# Side-chain substitutions in a minibinder against a PAS domain-containing protein

A phenylalanine on one of the target's helices marked the binding site, lying against the binder's middle helix and beside a largely hydrophobic patch of strands. The target was a PAS domain-containing protein from unclassified Gemmatimonadota, and the sequence may represent one domain of it.

Target sequence: MSIALAATGEHAIVDFERFFIYGVDLMCLAGTDARFIVVNPAFERSLGYTVAELTNRPFLDFIHPDDRDATVAEVGRLADGTPTLAFTNRYQRKDGRYVRLHWRAYPEPGTGLIYATARVDPA

Starting binder, 94 residues: SKELAEALKKELKEFKEELKELRKEIEGAENIDPEEKQKLYTKFFLLLMGYNFLKELVEAGGGEGISRELREEIRRLRREARELIRRVKELKNR

The two are predicted to dock like this:
């Protein structure tokens, strides 16, 4: 998501919530404890879970077992301050099928927070 | 100018401190409905994204022709953060 800076006077841009809600890409805030804190509606559309379901359990629970070690390693790099420029893992949808997500993620320094976006692999 | 760039950096530093306070207040809100707490976290996240975008503009030397507008936008987001802090504190006291 990006913020458009309007140069047209006092009407600031800002419907950040609209970008979050209507965004096509998955957008989230997560912790280095491997939990989603915030997810946008694209998560529900792409994975089939509600926000409550996604934020109630560690996100590793949704990830293909074979991708979990690599995901833990990536979270560790983020915790050490290294951004994720390209990383792919498989999430199990609520209907049981797996979908590939292509991530970019950035640590927020000194907070234990990670903000991330993902695209869903075209079928 | 140089003075305006330093003013923008100061505004951003203060904004970051307000965002840290907002997160702390939301995390400490034990008596708030989980759905309301989720909405507060969403607003926090959007403000944090705005902060990081504006910080990168200022650090890249961007905004030299729109520095007044950039400062006004930072101040607007800061007001929103402070209002949310106040709102969370009120909810915690109910």
């Amino acid at each position: 998501m990006s913020i458009a800076l309007a140069a047209t006077g006092e009407h600031a841009i800002v419907d950040f919530e609209r970008f979050f809600i209507y965004g096509v890409d998955l957008m989230c805030l997560a912790g280095t404890d491997a939990r989603f804190i915030v997810v946008n509606p694209a998560f529900e559309r792409s994975l089939g879970y509600t926000v409550a379901e996604l934020t109630n359990r560690p996100f590793l629970d949704f990830i293909h077992p074979d991708d979990r070690d690599a995901t833990v390693a990536e979270v560790g790099r983020l915790a050490d301050g290294t951004p994720t420029l390209a990383f792919t893992n498989r999430y199990q949808r609520k209907d049981g099928r797996y979908v590939r997500l292509h991530w970019r993620a950035y640590p927020e320094p000194g907070t234990g927070l990670i903000y991330a976006t993902a695209r869903v692999d075209p079928a | 100018s140089k003075e305006l760039a330093e003013a923008l950096k100061k505004e951003l530093k203060e904004f970051k401190e307000e965002l840290k306070e907002l997160r702390k207040e939301i995390e400490g809100a034990e008596n708030i409905d989980p759905e309301e707490k989720q909405k507060l976290y969403t607003k926090f996240f959007l403000l944090l994204m705005g902060y990081n975008f504006l910080k990168e503009l200022v650090e890249a030397g961007g905004g030299e022709g729109i520095s007044r507008e950039l400062r006004e936008e930072i101040r607007r987001l800061r007001r929103e953060a402070r209002e949310l802090i106040r709102r969370v504190k009120e909810l915690k006291n109910r």

All structures and effects on binding came from a model's prediction and assessment of the interface, not from measurement.

That phenylalanine, target Phe20, initially met Thr42, Phe45 and Leu46 of binder helix 2. Binder helix 1 reached a target loop, where binder Lys16 formed a salt bridge with target Glu108. Each trial was made on, and compared with, the best design so far, called the template. Substituted residues always belong to the binder.

## 1. Phe44 to Tyr

Phe44, in helix 2, lay against target Leu29 and Leu113 and was changed to Tyr. Predicted binding was essentially unchanged, and the template was kept. Tyr44 only grazed those leucines and target Glu108. Binder Asn52 switched its hydrogen bond from target Glu108 to Tyr115, while binder Arg23 traded its bond to target Thr111 for packing. Small gains and losses may have cancelled.

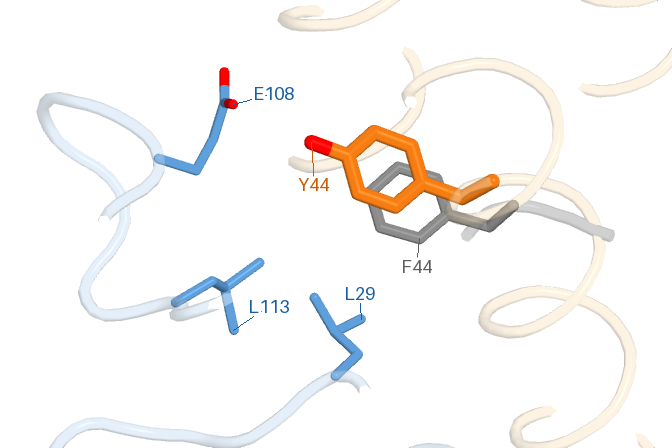
Phe44 to Tyr, with the old side chain in gray, the new in orange, and target Leu29, Glu108 and Leu113 in blue. Here and below, any dashes link polar atoms that lie close in one sampled model; the text goes by what most predictions agree on, which may be fewer bonds.

## 2. Gln38 to Ile

Ile replaced Gln38 of helix 2, which hydrogen-bonded to the backbone of target Ile37 and touched target Val51. The variant ranked lower and was set aside. The model could not place it reliably. Ile has no polar side-chain group, so losing the bond to the target strand was a plausible cause.

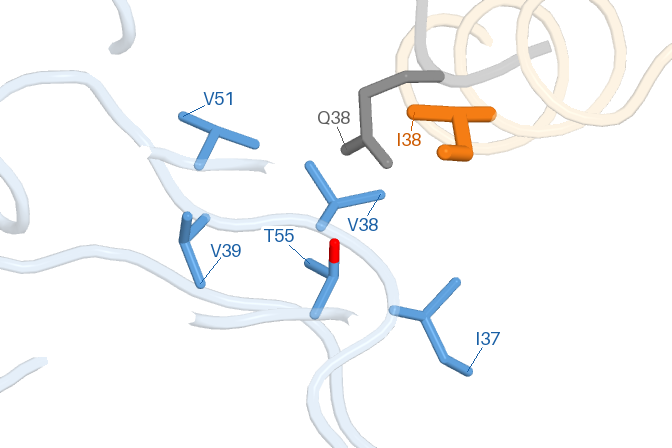
Gln38 to Ile, beside target Ile37, Val38, Val39 and Val51.

## 3. Gln38 to Tyr and Asn52 to Tyr

Two residues of helix 2 became Tyr: Gln38, which contacted target Ile37 and Val51, and Asn52, which hydrogen-bonded to target Glu108 and touched target Tyr115. Predicted binding improved, and the double variant became the template.

Tyr38 hydrogen-bonded to the backbone of target Val39 and rested on target Val38 and Val51. Tyr52 kept the contacts of Asn and added packing against target Glu108. Both rings probably buried more surface while still offering a hydrogen bond, although neither could be credited alone.

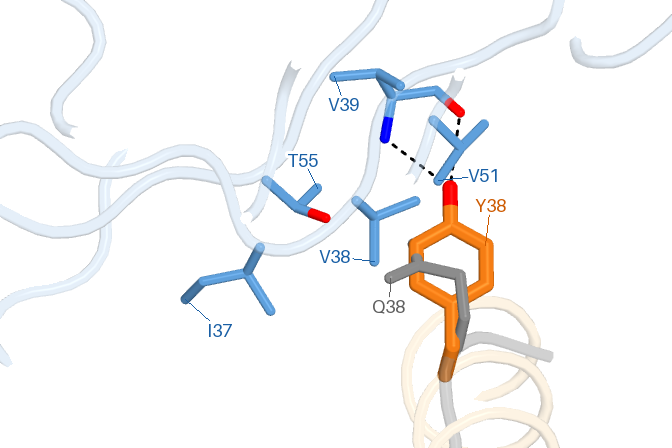
Gln38 to Tyr, beside target Ile37, Val38, Val39 and Val51.

## 4. Glu69 to Met

Glu69, in helix 3, had no consistent partner on the target and was replaced by Met. The variant ranked about level with the template and was not adopted. Met69 reached target Ile13, but a hydrophobic contact with this loop apparently added little.

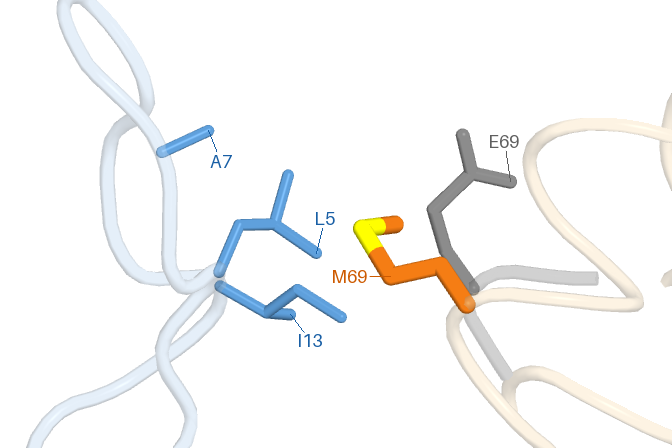
Glu69 to Met, with target Leu5, Ala7 and Ile13.

## 5. Glu80 to Phe

Phe was substituted for Glu80, a helix 3 residue that touched target Met1. By the model, binding was about as likely as before, so Glu stayed. The binder shifted and Phe80 settled against target Ile13, again suggesting that covering this residue was worth little.

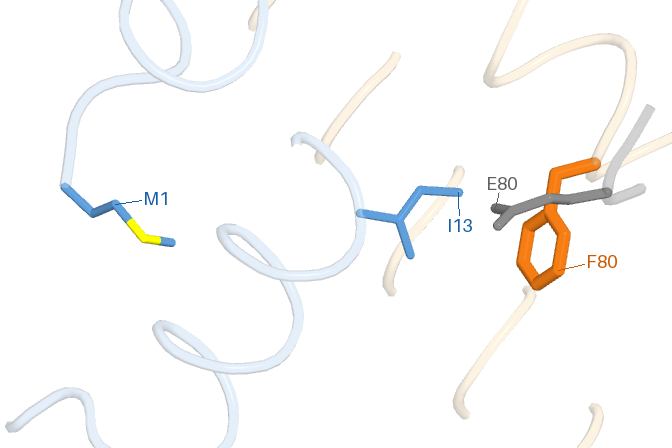
Glu80 to Phe, with target Met1 and Ile13.

## 6. Tyr38 to Ile and Arg76 to Lys

Tyr38, which bonded to the target Val39 backbone and lay on target Val38 and Val51, became Ile. Arg76 of helix 3, hydrogen-bonded to the backbone of target Ser2, became Lys. The pair was predicted to impair binding severely and was discarded. No dependable binding geometry emerged. The earlier Ile result pointed to the missing hydrogen bond at position 38, though this trial alone could not separate the substitutions.

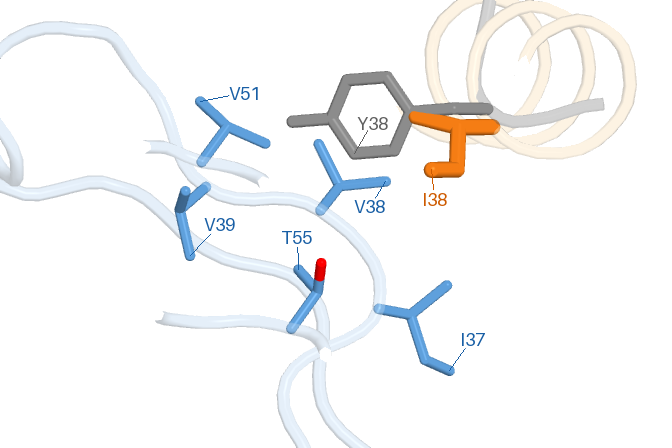
Tyr38 to Ile, near target Val38, Val39 and Val51.

## 7. Leu46 to Asn

Leu46 of helix 2, nestled against Phe16, Glu17 and Phe20 on a target helix, was changed to Asn. Predicted binding was greatly reduced, and Leu was retained. The modelled complex was too uncertain to show new contacts. A polar amide was probably a poor match for the two aromatic rings, since burying it removes water without replacing its hydrogen bonds.

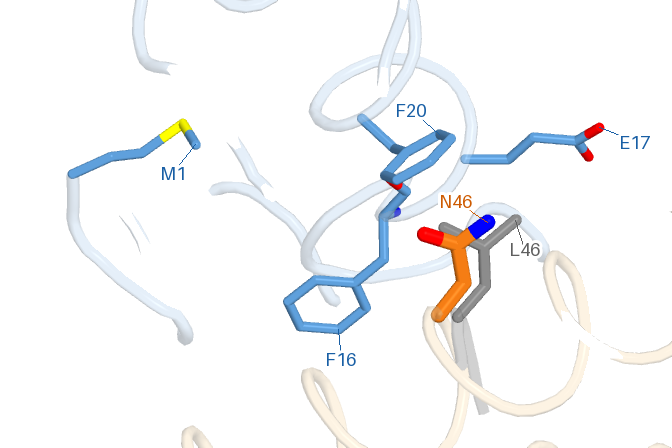
Leu46 to Asn, with target Phe16, Glu17 and Phe20.

## 8. Leu70 to Asp

Asp took the place of Leu70, which made no lasting target contact from helix 3. The ranking hardly moved, and the template stood. Asp70 brushed target His11 and Ile13, and binder Met49 gained contact with target Tyr115. The new charge was probably tolerated because it lay at the margin of the interface.

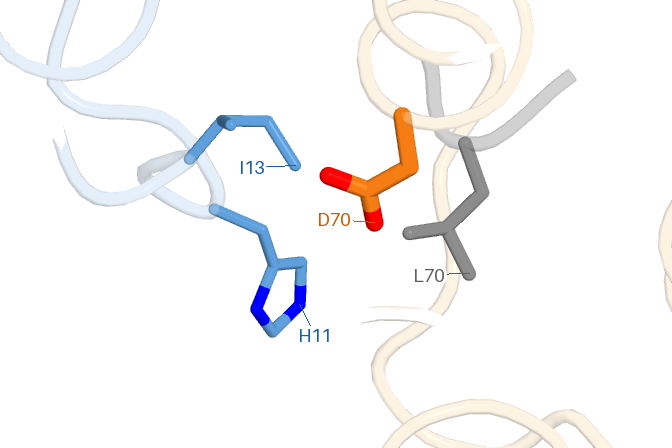
Leu70 to Asp, with target His11 and Ile13.

## 9. Tyr38 to Phe

Tyr38, with its bond to the target Val39 backbone and its packing against target Val38 and Val51, was changed to Phe. The variant ranked far lower and was dropped. It had no trustworthy placement on the target. Because Phe lacks only the hydroxyl, the result suggested that the hydrogen bond was central to the contribution of Tyr38.

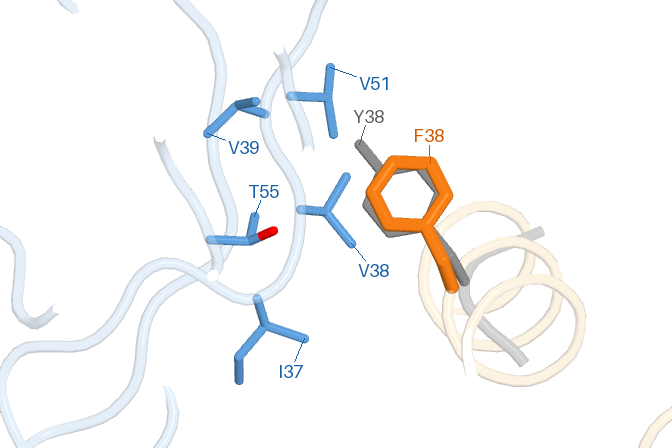
Tyr38 to Phe, near target Val38, Val39 and Val51.

## 10. Tyr38 to His and Arg76 to Lys

His replaced Tyr38 and Lys replaced Arg76, whose side chains had bonded to the target backbone at Val39 and Ser2, respectively. Predicted binding was about the same, and neither substitution was carried forward.

Both backbone bonds survived, and His38 still touched target Val51, though no longer target Val38. Elsewhere the binder picked up contacts with target Ile3 and Ala6. As trial 6 also contained Lys76, the difference between the two lay at position 38, where His could supply the hydrogen bond that Ile could not.

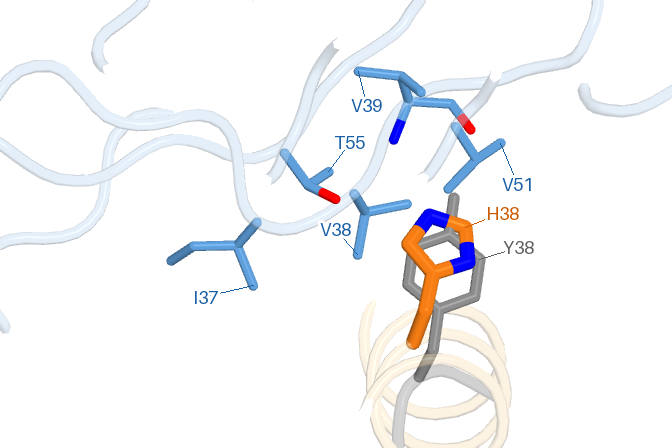
Tyr38 to His, near target Val38, Val39 and Val51.

## 11. Tyr38 to Trp

Trp was introduced in place of Tyr38, the partner of target Val38, Val39 and Val51. It underperformed by a wide margin in silico, so Tyr remained. The model found no convincing arrangement of the complex. Trp can donate a hydrogen bond, but its bulkier ring may have been unable to aim that donor at the target backbone.

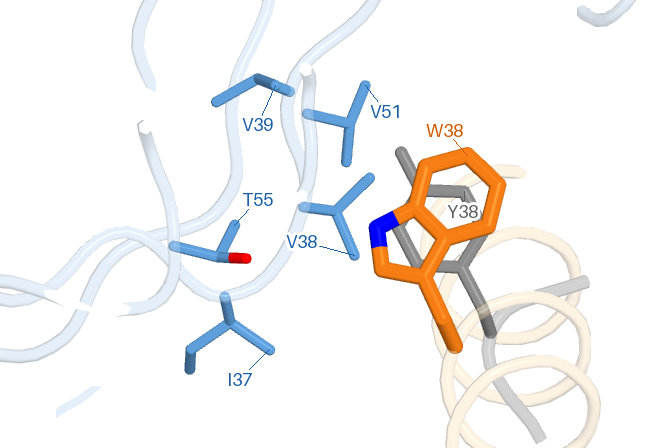
Tyr38 to Trp, near target Val38, Val39 and Val51.

## 12. Lys16 to His and Phe45 to Val

Lys16 of helix 1, salt-bridged to target Glu108, became His. Phe45 of helix 2, surrounded by target Phe20, Cys28, Leu29, Val38 and Tyr115, became Val. By the model, this variant was much less likely to bind, and it was not kept. Its position on the target was unresolved. Val would probably underfill the hydrophobic pocket, and a mostly neutral His would weaken the charge pairing; either or both could have been responsible.

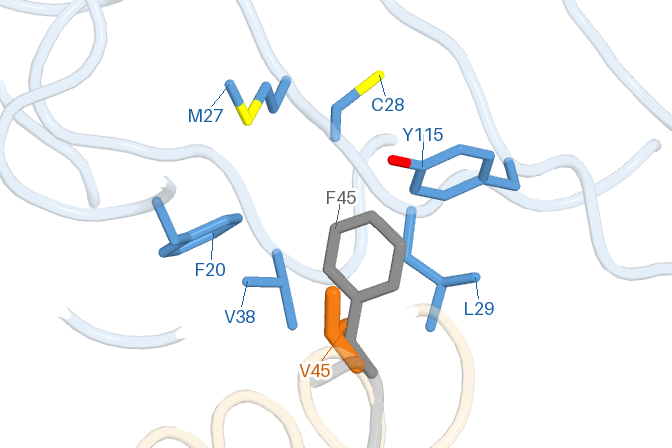
Phe45 to Val, among target Phe20, Cys28, Leu29, Val38 and Tyr115.

## 13. Arg23 to His

Arg23 of helix 1, which hydrogen-bonded to the target Thr111 backbone and leaned on target Thr111 and Leu113, was changed to His. The variant ranked far higher and became the template.

His23 kept both packing contacts without the hydrogen bond. The binder moved on the target, and its Tyr38 gained contact with target Ile37. A compact ring may have let the helices seat better than the long, charged Arg did, but the contacts did not fully explain so large a gain.

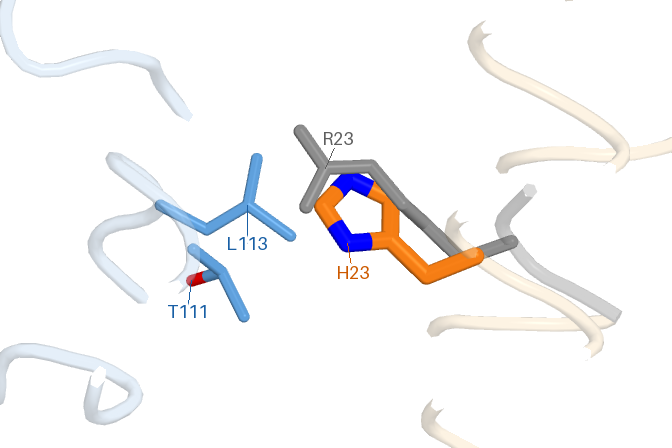
Arg23 to His, with target Thr111 and Leu113.

## 14. Leu48 to Gln

Gln replaced Leu48, which rested against target Glu108 from helix 2. The substitution was predicted to impair binding and was left out. Gln48 instead touched and hydrogen-bonded to target Tyr115, while binder Phe53 and Glu73 reached target Val14 and Ala12, respectively. These additions apparently did not repay the lost leucine packing or the cost of partly burying an amide.

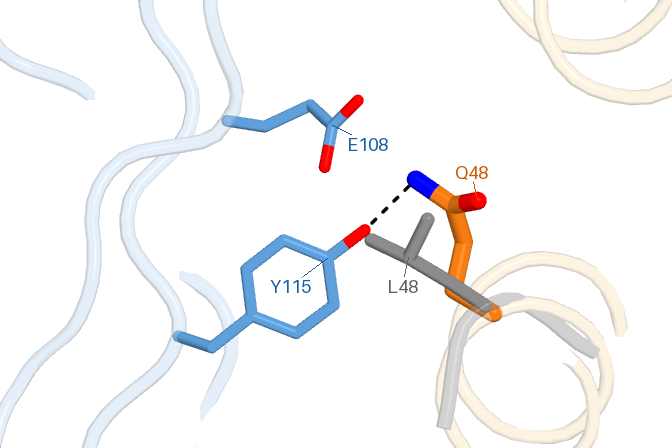
Leu48 to Gln, with target Glu108 and Tyr115.

## 15. Phe44 to His

Phe44, still lying on target Leu29 and Leu113, was changed to His. Predicted binding was sharply reduced, and the template kept Phe. His44 made only faint contact with the leucines, the binder shifted, and its Tyr38 lost contact with target Ile37. Tyr44 had also touched lightly yet was tolerated, so the likelier cause was that a smaller, more polar ring suited this hydrophobic patch poorly.

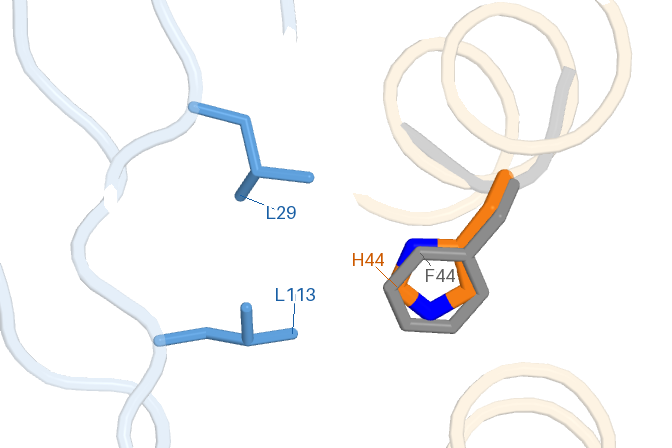
Phe44 to His, with target Leu29 and Leu113.

## 16. Arg76 to Asn

Arg76 of helix 3, which had no persistent target contact in this template, became Asn. The variant performed comparably in silico and was not taken further. The binder repositioned, with Asn76 just skimming target Ala7, consistent with a peripheral role for this position.

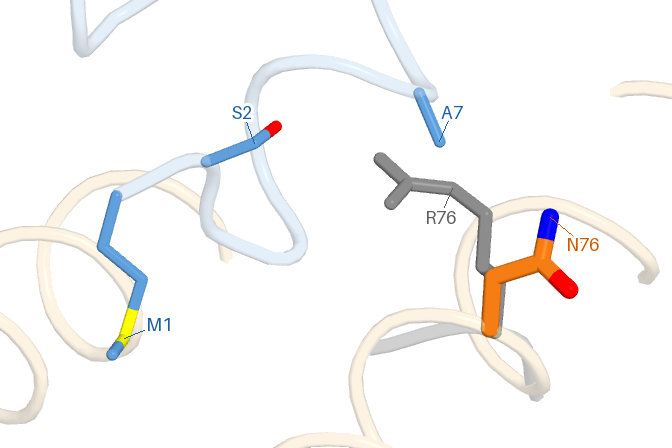
Arg76 to Asn, with target Met1, Ser2 and Ala7.

## 17. Tyr41 to Trp

Trp replaced Tyr41, a helix 2 residue that sat against target Ile37. The variant outperformed the template in silico and succeeded it. Trp41 spanned target Ile37 and Leu29, the binder adjusted its position, and its Glu73 met target Ile13. The larger ring probably covered more of the hydrophobic strand surface.

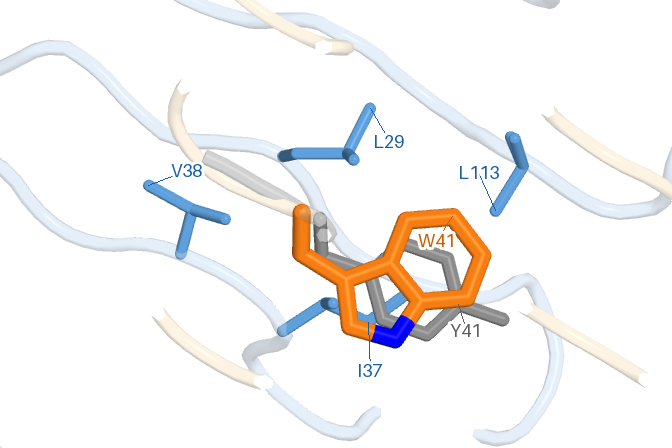
Tyr41 to Trp, with target Leu29, Ile37, Val38 and Leu113.

## 18. Gly50 to Ala

Gly50 of helix 2, which scarcely reached target Phe16, was changed to Ala. Predicted binding was effectively unchanged, and Gly was kept. The added methyl group made contact with target Phe16 but seemingly buried too little surface to matter.

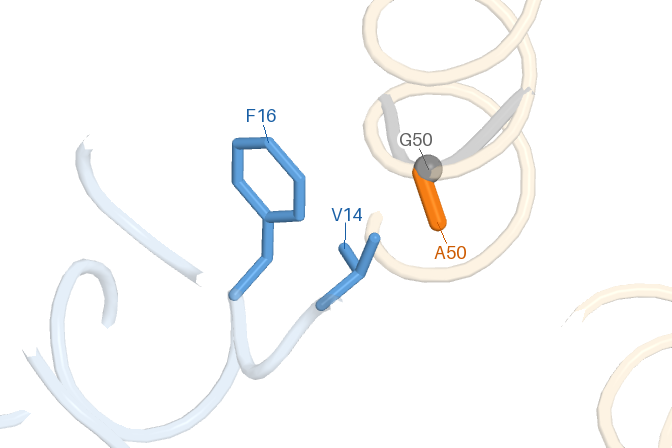
Gly50 to Ala, with target Val14 and Phe16.

## The final design and what the target favored

The best design came from trial 17 and ranked far higher than the starting binder, with a confidently predicted interface. It carried Arg23 to His, Gln38 to Tyr, Tyr41 to Trp and Asn52 to Tyr.

Final sequence: SKELAEALKKELKEFKEELKELHKEIEGAENIDPEEKYKLWTKFFLLLMGYYFLKELVEAGGGEGISRELREEIRRLRREARELIRRVKELKNR

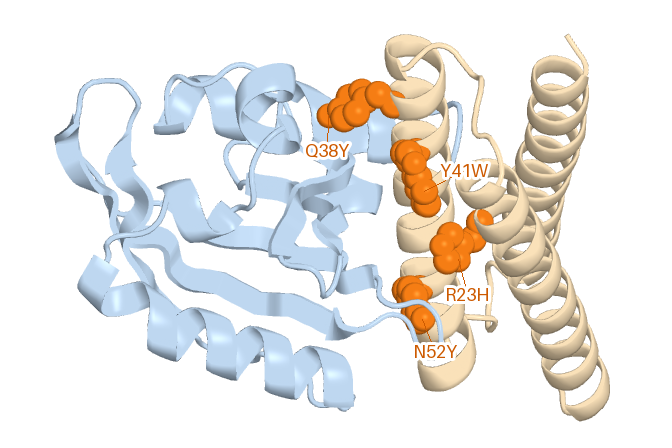
The final complex, with the target in pale blue, the binder in pale orange and side chains that differ from the start as orange spheres.

The predictions favored a hydrophobic, largely aromatic face on binder helix 2. This meant Trp41 across target Leu29 and Ile37, Phe or Tyr at position 44 by target Leu29 and Leu113, and Leu46 against target Phe16 and Phe20. Binder Phe45 filled the space between target Phe20 and the strands, although it was never varied alone.

Around that face, the model preferred a side chain at binder position 38 that could hydrogen-bond to the target strand backbone, with Tyr or His reaching Val39. At binder position 23, it strongly favored compact His over Arg beside target Thr111 and Leu113. Binder Lys16, Leu48 and Tyr52 met target Glu108 through charge, packing and hydrogen bonding, though only Leu48 was tested separately.

Substitutions in helix 3 offered no clear predicted gain, and extra contacts did not by themselves raise the ranking. The predictions argued against Ile, Phe or Trp at binder position 38, against combining His16 with Val45, and against placing polar His44, Asn46 or Gln48 on the binder's hydrophobic face.